Scientist: Our target is a DUF1697 domain-containing protein from Leptolyngbyaceae, and the binder is a 72-residue minibinder. Here are the starting sequences.

Target: MPSYVAFLRAVNVGGRQVKMDKLAEHFKSLGHEDAQTFLTTGNVIFEATDQTSIALGEQMESPIEELLGFRSEVFVRNTSELQAILATAKTLLPNVPNNGALNVAFLKAPLTEAQAEILDGLSSPIDEFLVQGTELYWTCRAAQNSSKCSNGIFESKLKLRSTLRPVGMLTELTEKFFA

Starting binder: EDEYSDFYEAELFENAIYNGGRRDEESALKSFIELYVPEAGLPEDLSDEQYEEIVKIFREFYKQYLEERERR

Folding the sequences together gives this model.
């Protein structure tokens, strides 16, 4: 069976605390017996029958919300999609200084032309963006606390939901579970 | 309130660990505080109580991070 990763939005924020063992149990109760978590930001590795990753995430949202007791958007990518994301990220890493950052914001759909124009307007001397498919790649050429960008700013300005993960974390996750 | 402006402590922690160069505990804590303070709307001159609360949040995430690395 193909392997997937679910990236949950807004886990362990304020009053939305979830133990990772409990999150894994929730996925098992949905039929994903081998579900495993990685770190504390709501990353769940699981197996499922072959299907569209975005559709899988969308169909999980209501059952997961019921089990968690709060809304969390679910962004799913399969092994091939993650490896393609990391290949793209590798082409961007030369642009990232030692004190900089490279992050991926996972999206539910490609940006519209209007959304892409708004995103381009957020560019600065230190913040650059690449949108490819359903991922927003954010390069920060300085310490990230110098930036006015954040996942919250992307969500607010683009009027969408997204969840953000460092490329270094995605690399480690992929190496641990899909190598 | 605008639901799109939520504050995400776990994402700040991952940023502190995975971006910005060296990732020993002390440098990661410094990075976390630098990210946390403006996002939380706190003053630059933290009280001892405010500082200790931020450190407590960081150390809980850091403990979980170390446990994850040991699970291999």
């Amino acid at each position: 069976m193909p392997s997937y990763v679910a990236f949950l939005r807004a886990v362990n924020v304020g009053g939305r605390q979830v133990k990772m063992d409990k999150l894994a149990e929730h996925f098992k109760s949905l039929g994903h017996e081998d579900a495993q978590t990685f770190l504390t930001t709501g990353n769940v590795i699981f197996e499922a029958t072959d299907q569209t990753s975005i559709a899988l995430g969308e169909q999980m949202e209501s059952p997961i919300e019921e089990l968690l007791g709060f809304r969390s958007e679910v962004f799913v990518r399969n092994t091939s999609e993650l490896q393609a994301i990391l290949a793209t990220a590798k082409t961007l890493l030369p642009n990232v200084p030692n004190n900089g950052a490279l992050n991926v914001a996972f999206l539910k759909a490609p940006l519209t032309e209007a959304q892409a124009e708004i995103l381009d307007g957020l560019s600065s001397p230190i913040d650059e963006f690449l949108v490819q498919g359903t991922e927003l790649y954010w390069t920060c050429r300085a310490a990230q606390n110098s930036s006015k960008c954040s996942n919250g700013i992307f969500e607010s300005k683009l009027k969408l939901r997204s969840t953000l993960r460092p490329v270094g974390m995605l690399t480690e996750l992929t190496e641990k579970f899909f190598a | 309130e605008d639901e799109y402006s939520d504050f995400y402590e776990a994402e700040l922690f991952e940023n502190a660990i995975y971006n910005g160069g060296r990732r020993d505990e002390e440098s990661a804590l410094k990075s976390f505080i630098e990210l946390y303070v403006p996002e939380a709307g706190l003053p630059e001159d933290l009280s001892d109580e405010q500082y200790e609360e931020i450190v407590k949040i960081f150390r809980e995430f850091y403990k979980q991070y170390l446990e994850e690395r040991e699970r291999r």

How does this design sit on the target?

Colleague: Everything here, structures and outcomes alike, is computed by a structure prediction model and untested by experiment. In the modelled complex, the binder's helix 1 carries much of the interface. Its Glu11 forms a salt bridge with target Arg165, Glu14 hydrogen-bonds to target Thr41, and Tyr18 covers target Leu39, Pro166 and Met169. The loop after it runs along a target strand and loop, with Gly20 and Gly21 pairing backbone to backbone with target Gly100 and Asn98. Leu35 on helix 2 rests on target Gln144 and Asn145. On helix 3, Tyr65 covers target Leu39 and Arg69 forms a salt bridge with target Glu172.

Scientist: The first step combines G20Q in the loop with E68Y on helix 3. What happens?

Colleague: Computed binding goes down, so the starting design stays the baseline. Before the change, Gly20 pairs with the backbone of target Gly100, while Glu68 lies against target Leu39 and its backbone hydrogen-bonds to target Lys176. The new side chains have no reliably modelled position, so the contacts can't explain the drop or divide it between the two substitutions.

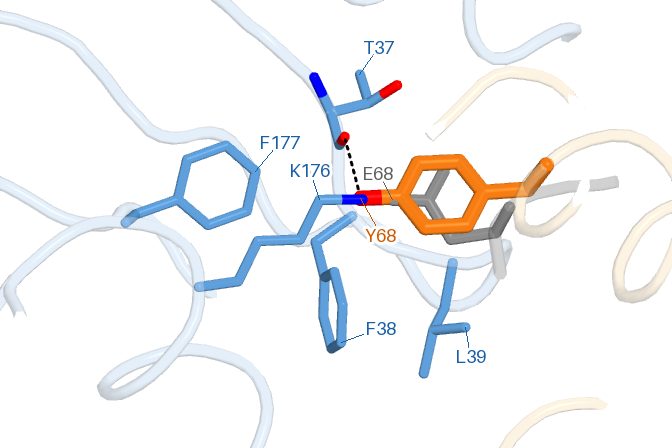
Close-up of E68Y, with the old side chain in gray, the new one in orange and target residues Thr37, Phe38, Leu39, Lys176 and Phe177 in blue. Throughout, dashed lines are the polar contacts of just the one model drawn; only those that persist from model to model count as bonds in the text.

Scientist: Next is P38K, on helix 2.

Colleague: This one is predicted to be beneficial, and Lys38 becomes part of the baseline. Pro38 has no steady contact with the target. The lysine side chain hydrogen-bonds to the backbone of target Gln144, Ser147 and Cys149 and lies against Asn145. The likely reason is that a long, polar side chain can satisfy exposed backbone groups that proline cannot reach.

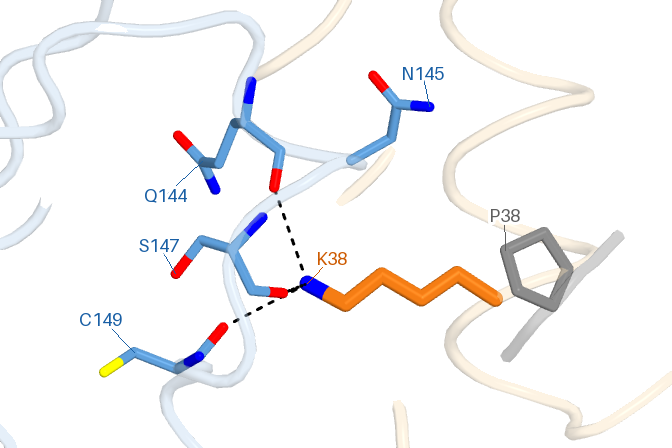
Close-up of P38K with target residues Gln144, Asn145, Ser147 and Cys149.

Scientist: Then F7E on helix 1 and R69E on helix 3, made together?

Colleague: The modelled interaction gets much weaker, and the baseline is unchanged. Phe7 makes only slight contact with target Val13, and Glu7 rests against that same residue. At position 69, a positive side chain near target Glu172 becomes a negative one. Binder Arg23 picks up a salt bridge with Glu172, but Tyr4 loses target Arg161 and Asn19 loses its hydrogen bond to the backbone of Leu102. Repulsion between Glu69 and Glu172 is a plausible cause, though this step alone can't separate the two substitutions.

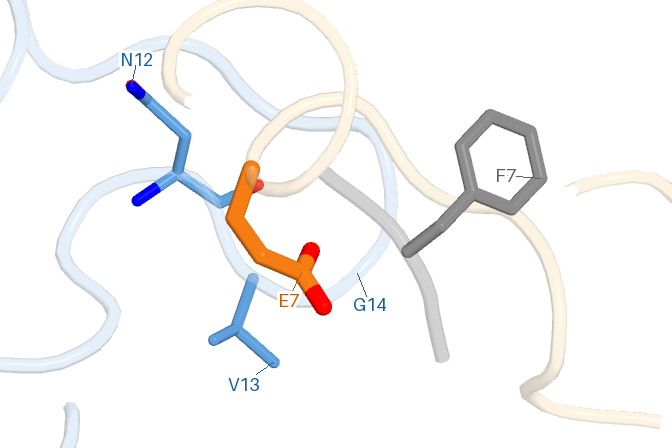
Close-up of F7E, the old binder laid onto the new pose, with target residues Asn12, Val13 and Gly14.

Scientist: What does E34G do on helix 2?

Colleague: It is predicted to be neutral, and it isn't carried forward. Glu34 lies against target Asn145, and glycine leaves little of that contact. A salt bridge between binder Glu68 and target Lys176 also disappears. Since so little changes overall, the contact with Asn145 probably contributes little.

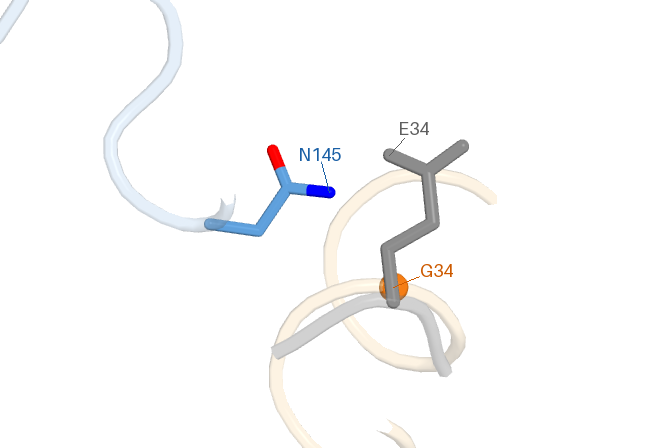
Close-up of E34G with target residue Asn145.

Scientist: And R69K with R72L, near the end of the chain?

Colleague: Predicted affinity hardly moves, so the baseline stands. Lys69 forms a salt bridge with target Glu172 and lies against Leu39, where Arg69 only grazes Glu172. Leu72 covers target Phe38 and Lys176, and its backbone hydrogen-bonds to Lys176. Against that, Lys38 loses its hydrogen bond to the backbone of Gln144, and Glu68 loses its salt bridge with Lys176. The gains and losses may simply offset each other.

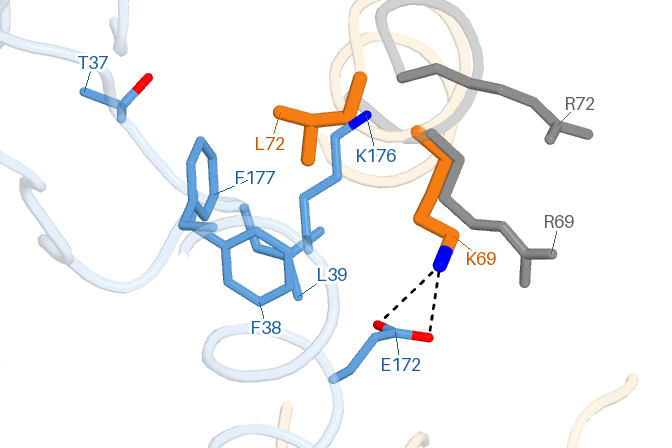
Close-up of R72L and R69K, the old binder laid onto the new pose, with target residues Thr37, Phe38, Leu39, Glu172, Lys176 and Phe177.

Scientist: The next step pairs N15M on helix 1 with E34G. How does it fare?

Colleague: Computed binding goes up, and both substitutions join the baseline. Asn15 hydrogen-bonds to target Gln144. Met15 instead lies across target Trp138, Gln144 and Leu164, and its backbone hydrogen-bonds to Gln144. Nearby, Asn19 gains a hydrogen bond to Gln144, while Tyr4 loses Arg161. E34G is neutral by itself on this same baseline, so the gain most likely comes from N15M, whose larger, greasy side chain suits Trp138 and Leu164.

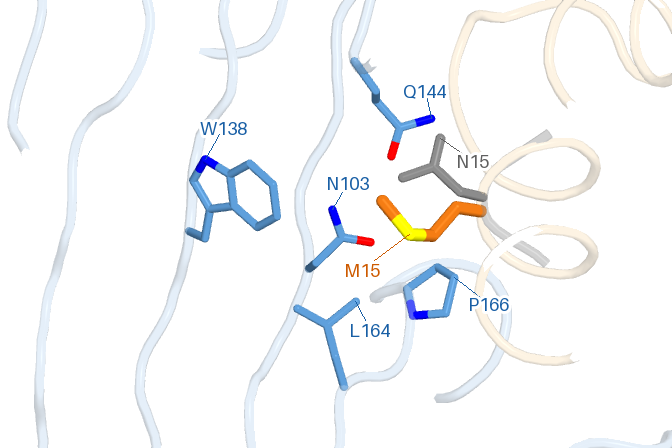
Close-up of N15M with target residues Asn103, Trp138, Gln144, Leu164 and Pro166.

Scientist: Now F7E again, this time without a partner?

Colleague: The modelled interaction gets much stronger, and Glu7 enters the baseline. Phe7 has no steady target contact here, whereas Glu7 forms a salt bridge with target Arg9. It also sits near Glu155, a like charge, but the attraction to Arg9 seems to outweigh that. Tyr8 now covers target Asn151, Gly152 and Glu155, while Asn19 loses its hydrogen bond to the backbone of Leu102. The contrast with the earlier pair points to R69E as the harmful half, with the caution that the baseline has changed since.

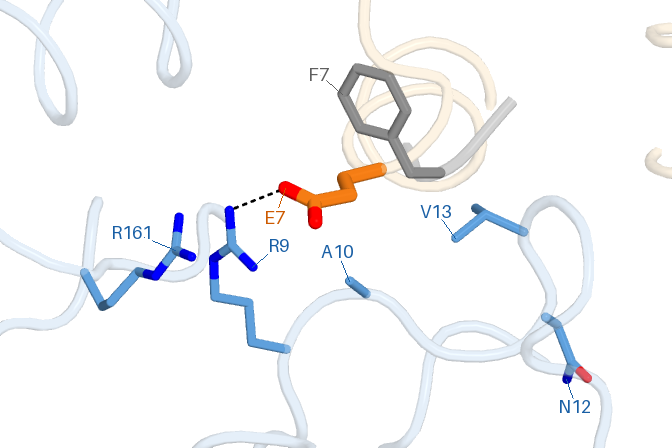
Close-up of F7E with target residues Arg9, Ala10, Asn12, Val13 and Arg161.

Scientist: What about E11K on helix 1 together with Q64A on helix 3?

Colleague: Predicted affinity is far lower, and the baseline holds. Glu11 now hydrogen-bonds to target Asn151, Thr163 and the backbone of Leu164. Lys11 has none of those bonds and lies close to Arg165, another positive charge. Tyr8 also loses Asn151 and Gly152. At position 64, alanine sits against target Thr40, which glutamine barely meets. The charge reversal at 11 is the likelier culprit, but the pair is not separated.

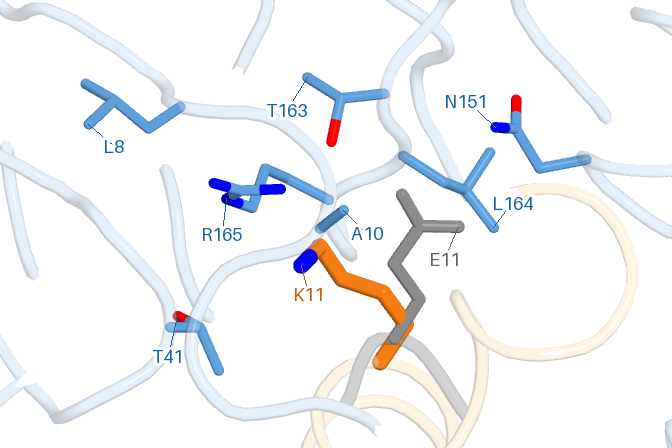
Close-up of E11K with target residues Leu8, Ala10, Thr41, Asn151, Thr163, Leu164 and Arg165.

Scientist: The following step is D6E plus E7N, side by side on helix 1.

Colleague: It is predicted to be strongly deleterious, so neither is kept. Residue 6 makes the same faint contact with target Val13 and Gly14 either way. Asn7 rests on target Ala10 and Val13 but gives up the salt bridge with Arg9. Glu11 gains a salt bridge with Arg165 and loses its bond to Asn151. Losing the charge that pairs with Arg9 is a reasonable explanation, although two substitutions changed at once.

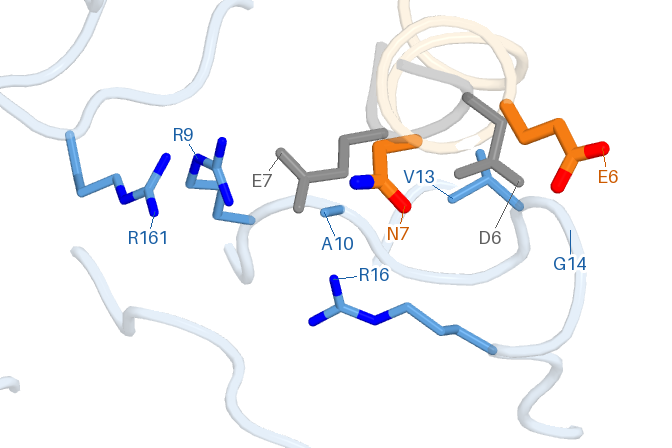
Close-up of E7N and D6E with target residues Arg9, Ala10, Val13, Gly14, Arg16 and Arg161.

Scientist: And A10D with E11Q, also on helix 1?

Colleague: Computed binding goes down, and the baseline remains. Binder Ala10 only brushes the target, while Asp10 hydrogen-bonds to the backbone of target Asn12. Gln11 keeps the bond to the backbone of Leu164 but loses those to Asn151 and Thr163. Tyr8 also comes away from Glu155. The lost bonds at 11 may outweigh the new one at 10, but neither substitution can be blamed for certain.

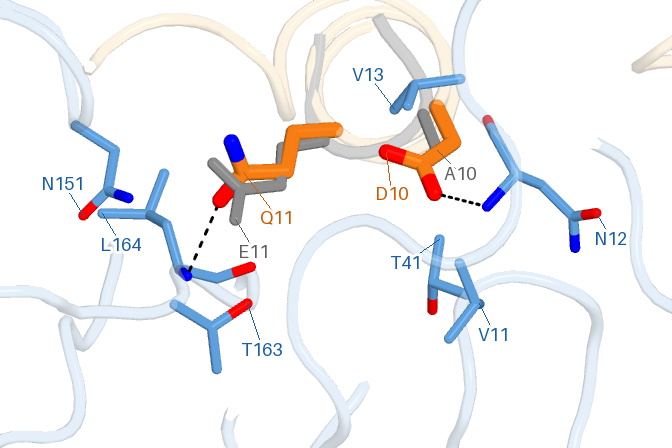
Close-up of E11Q and A10D with target residues Val11, Asn12, Val13, Thr41, Asn151, Thr163 and Leu164.

Scientist: Next, G20K in the loop and L35F on helix 2.

Colleague: The modelled interaction gets weaker, so both are dropped. Lys20 lies against target Asn98, but the backbone pairing with Gly100 is gone. Phe35 covers the same Gln144 and Asn145 as Leu35 does. Elsewhere, Met15 loses Trp138, Tyr8 loses Asn151 and Asn19 loses Ala101. The broken backbone pairing is the clearest local loss, perhaps because a bulky side chain fits poorly there, yet L35F may contribute too.

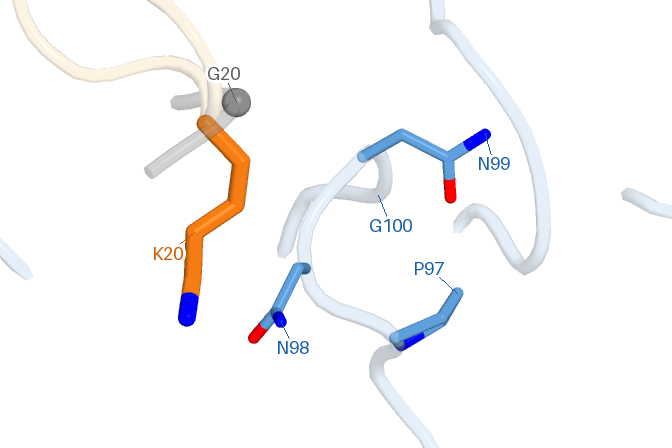
Close-up of G20K with target residues Pro97, Asn98, Asn99 and Gly100.

Scientist: This step puts proline back with K38P and adds P43G in a loop. What is the effect?

Colleague: Predicted affinity falls sharply, and Lys38 stays in the baseline. Returning to proline removes the hydrogen bonds to the backbone of Gln144, Ser147 and Cys149. Position 43 has no steady target contact before or after. The loss of lysine's bonds fits the earlier gain from P38K, though an effect of P43G on the binder's own fold can't be excluded.

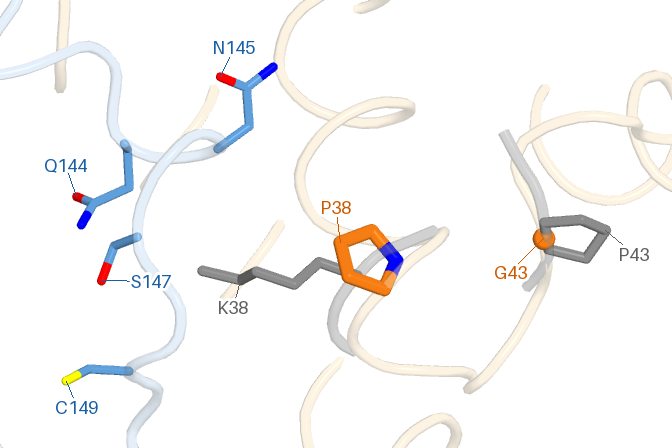
Close-up of K38P and P43G with target residues Gln144, Asn145, Ser147 and Cys149.

Scientist: Q64L, on helix 3?

Colleague: No real change in computed binding, and the baseline keeps glutamine. Both side chains only graze target Thr40, so there is probably little here to win or lose.

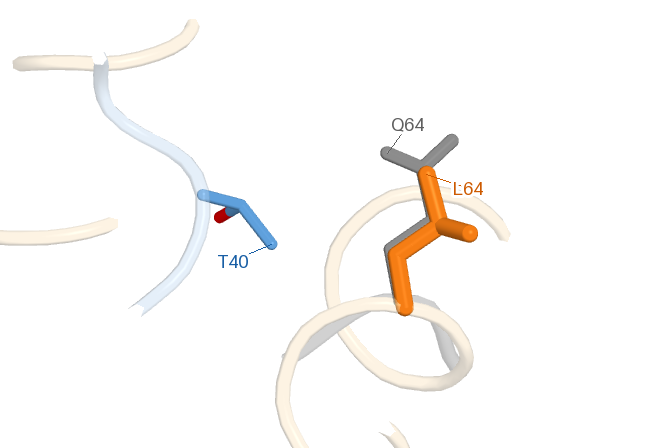
Close-up of Q64L with target residue Thr40.

Scientist: And S31A on helix 2?

Colleague: Predicted to be neutral, so serine stays. Ser31 just grazes target Gln144, and alanine has no steady contact. Such a small trim at the edge of the interface plausibly costs nothing noticeable.

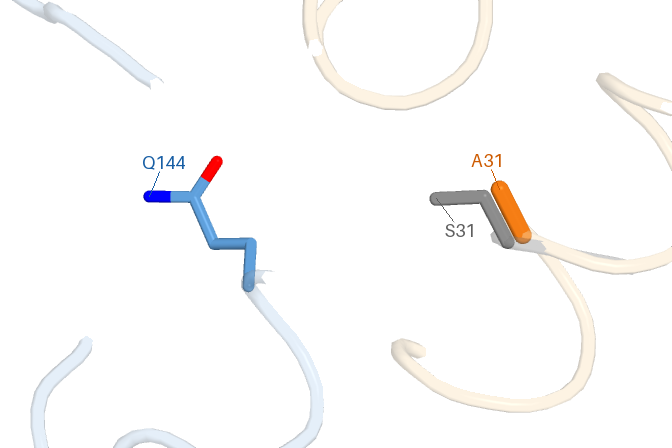
Close-up of S31A with target residue Gln144.

Scientist: Then D6E by itself?

Colleague: Predicted affinity stays about level, and Asp6 is retained. Glu6 rests on target Gly14, a little more contact than Asp6 makes, and the charge is the same, which may be why so little changes. On this same baseline, D6E with E7N is strongly deleterious, so the harm there most likely comes from E7N.

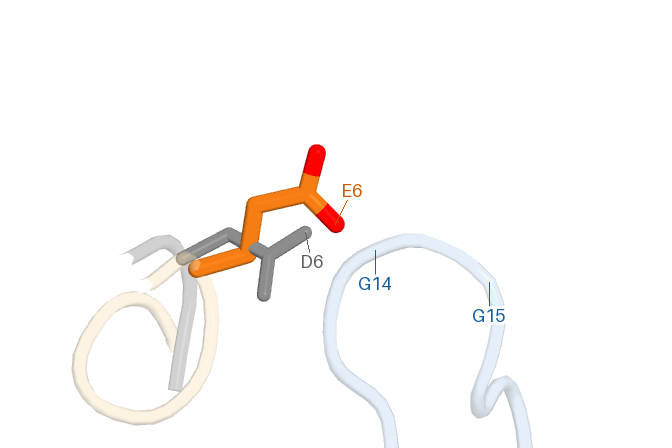
Close-up of D6E with target residues Gly14 and Gly15.

Scientist: So which design comes out best overall?

Colleague: The one carrying F7E, N15M, E34G and P38K, with predicted binding far better than the starting design.

Best design: EDEYSDEYEAELFEMAIYNGGRRDEESALKSFIGLYVKEAGLPEDLSDEQYEEIVKIFREFYKQYLEERERR

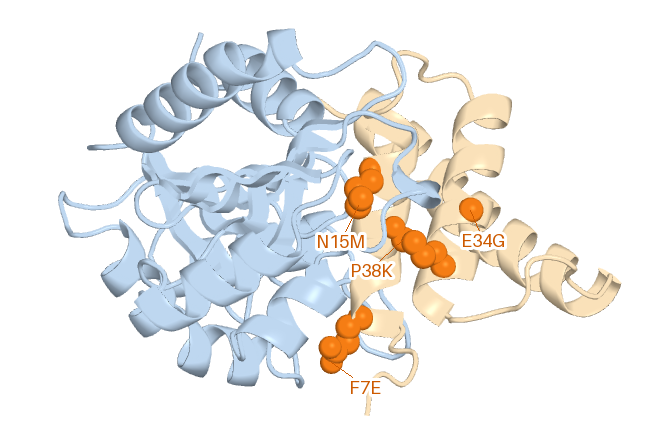
The whole final complex, with the target in pale blue, the binder in pale orange and the side chains that differ from the start as orange spheres.

Scientist: What does this target want from a binder?

Colleague: The predictions favor a helix 1 with matched chemistry along its length. Position 7 wants a negative charge for target Arg9; phenylalanine and, in a pair, asparagine both do worse. Position 11 appears to want glutamate, for Asn151, Thr163 and Leu164; lysine and glutamine both coincide with losses, though always alongside another substitution. Position 15 favors a greasy side chain such as methionine against Trp138 and Leu164. Tyr18 was never varied, but its broad contacts argue for leaving it alone.

On helix 2, position 38 wants a lysine that reaches the target's backbone, and proline gives that up. In the loop, glycine at 20 looks worth keeping for its pairing with Gly100, since glutamine and lysine each appear in weaker pairs. On helix 3, position 69 tolerates arginine or lysine near Glu172, and a negative charge there is probably harmful. Positions 6, 31, 34 and 64 tolerate the mild changes tried singly, so they offer little leverage. Above all, avoid placing like charges against Arg165 or Glu172, and avoid giving up hydrogen bonds to the target's backbone.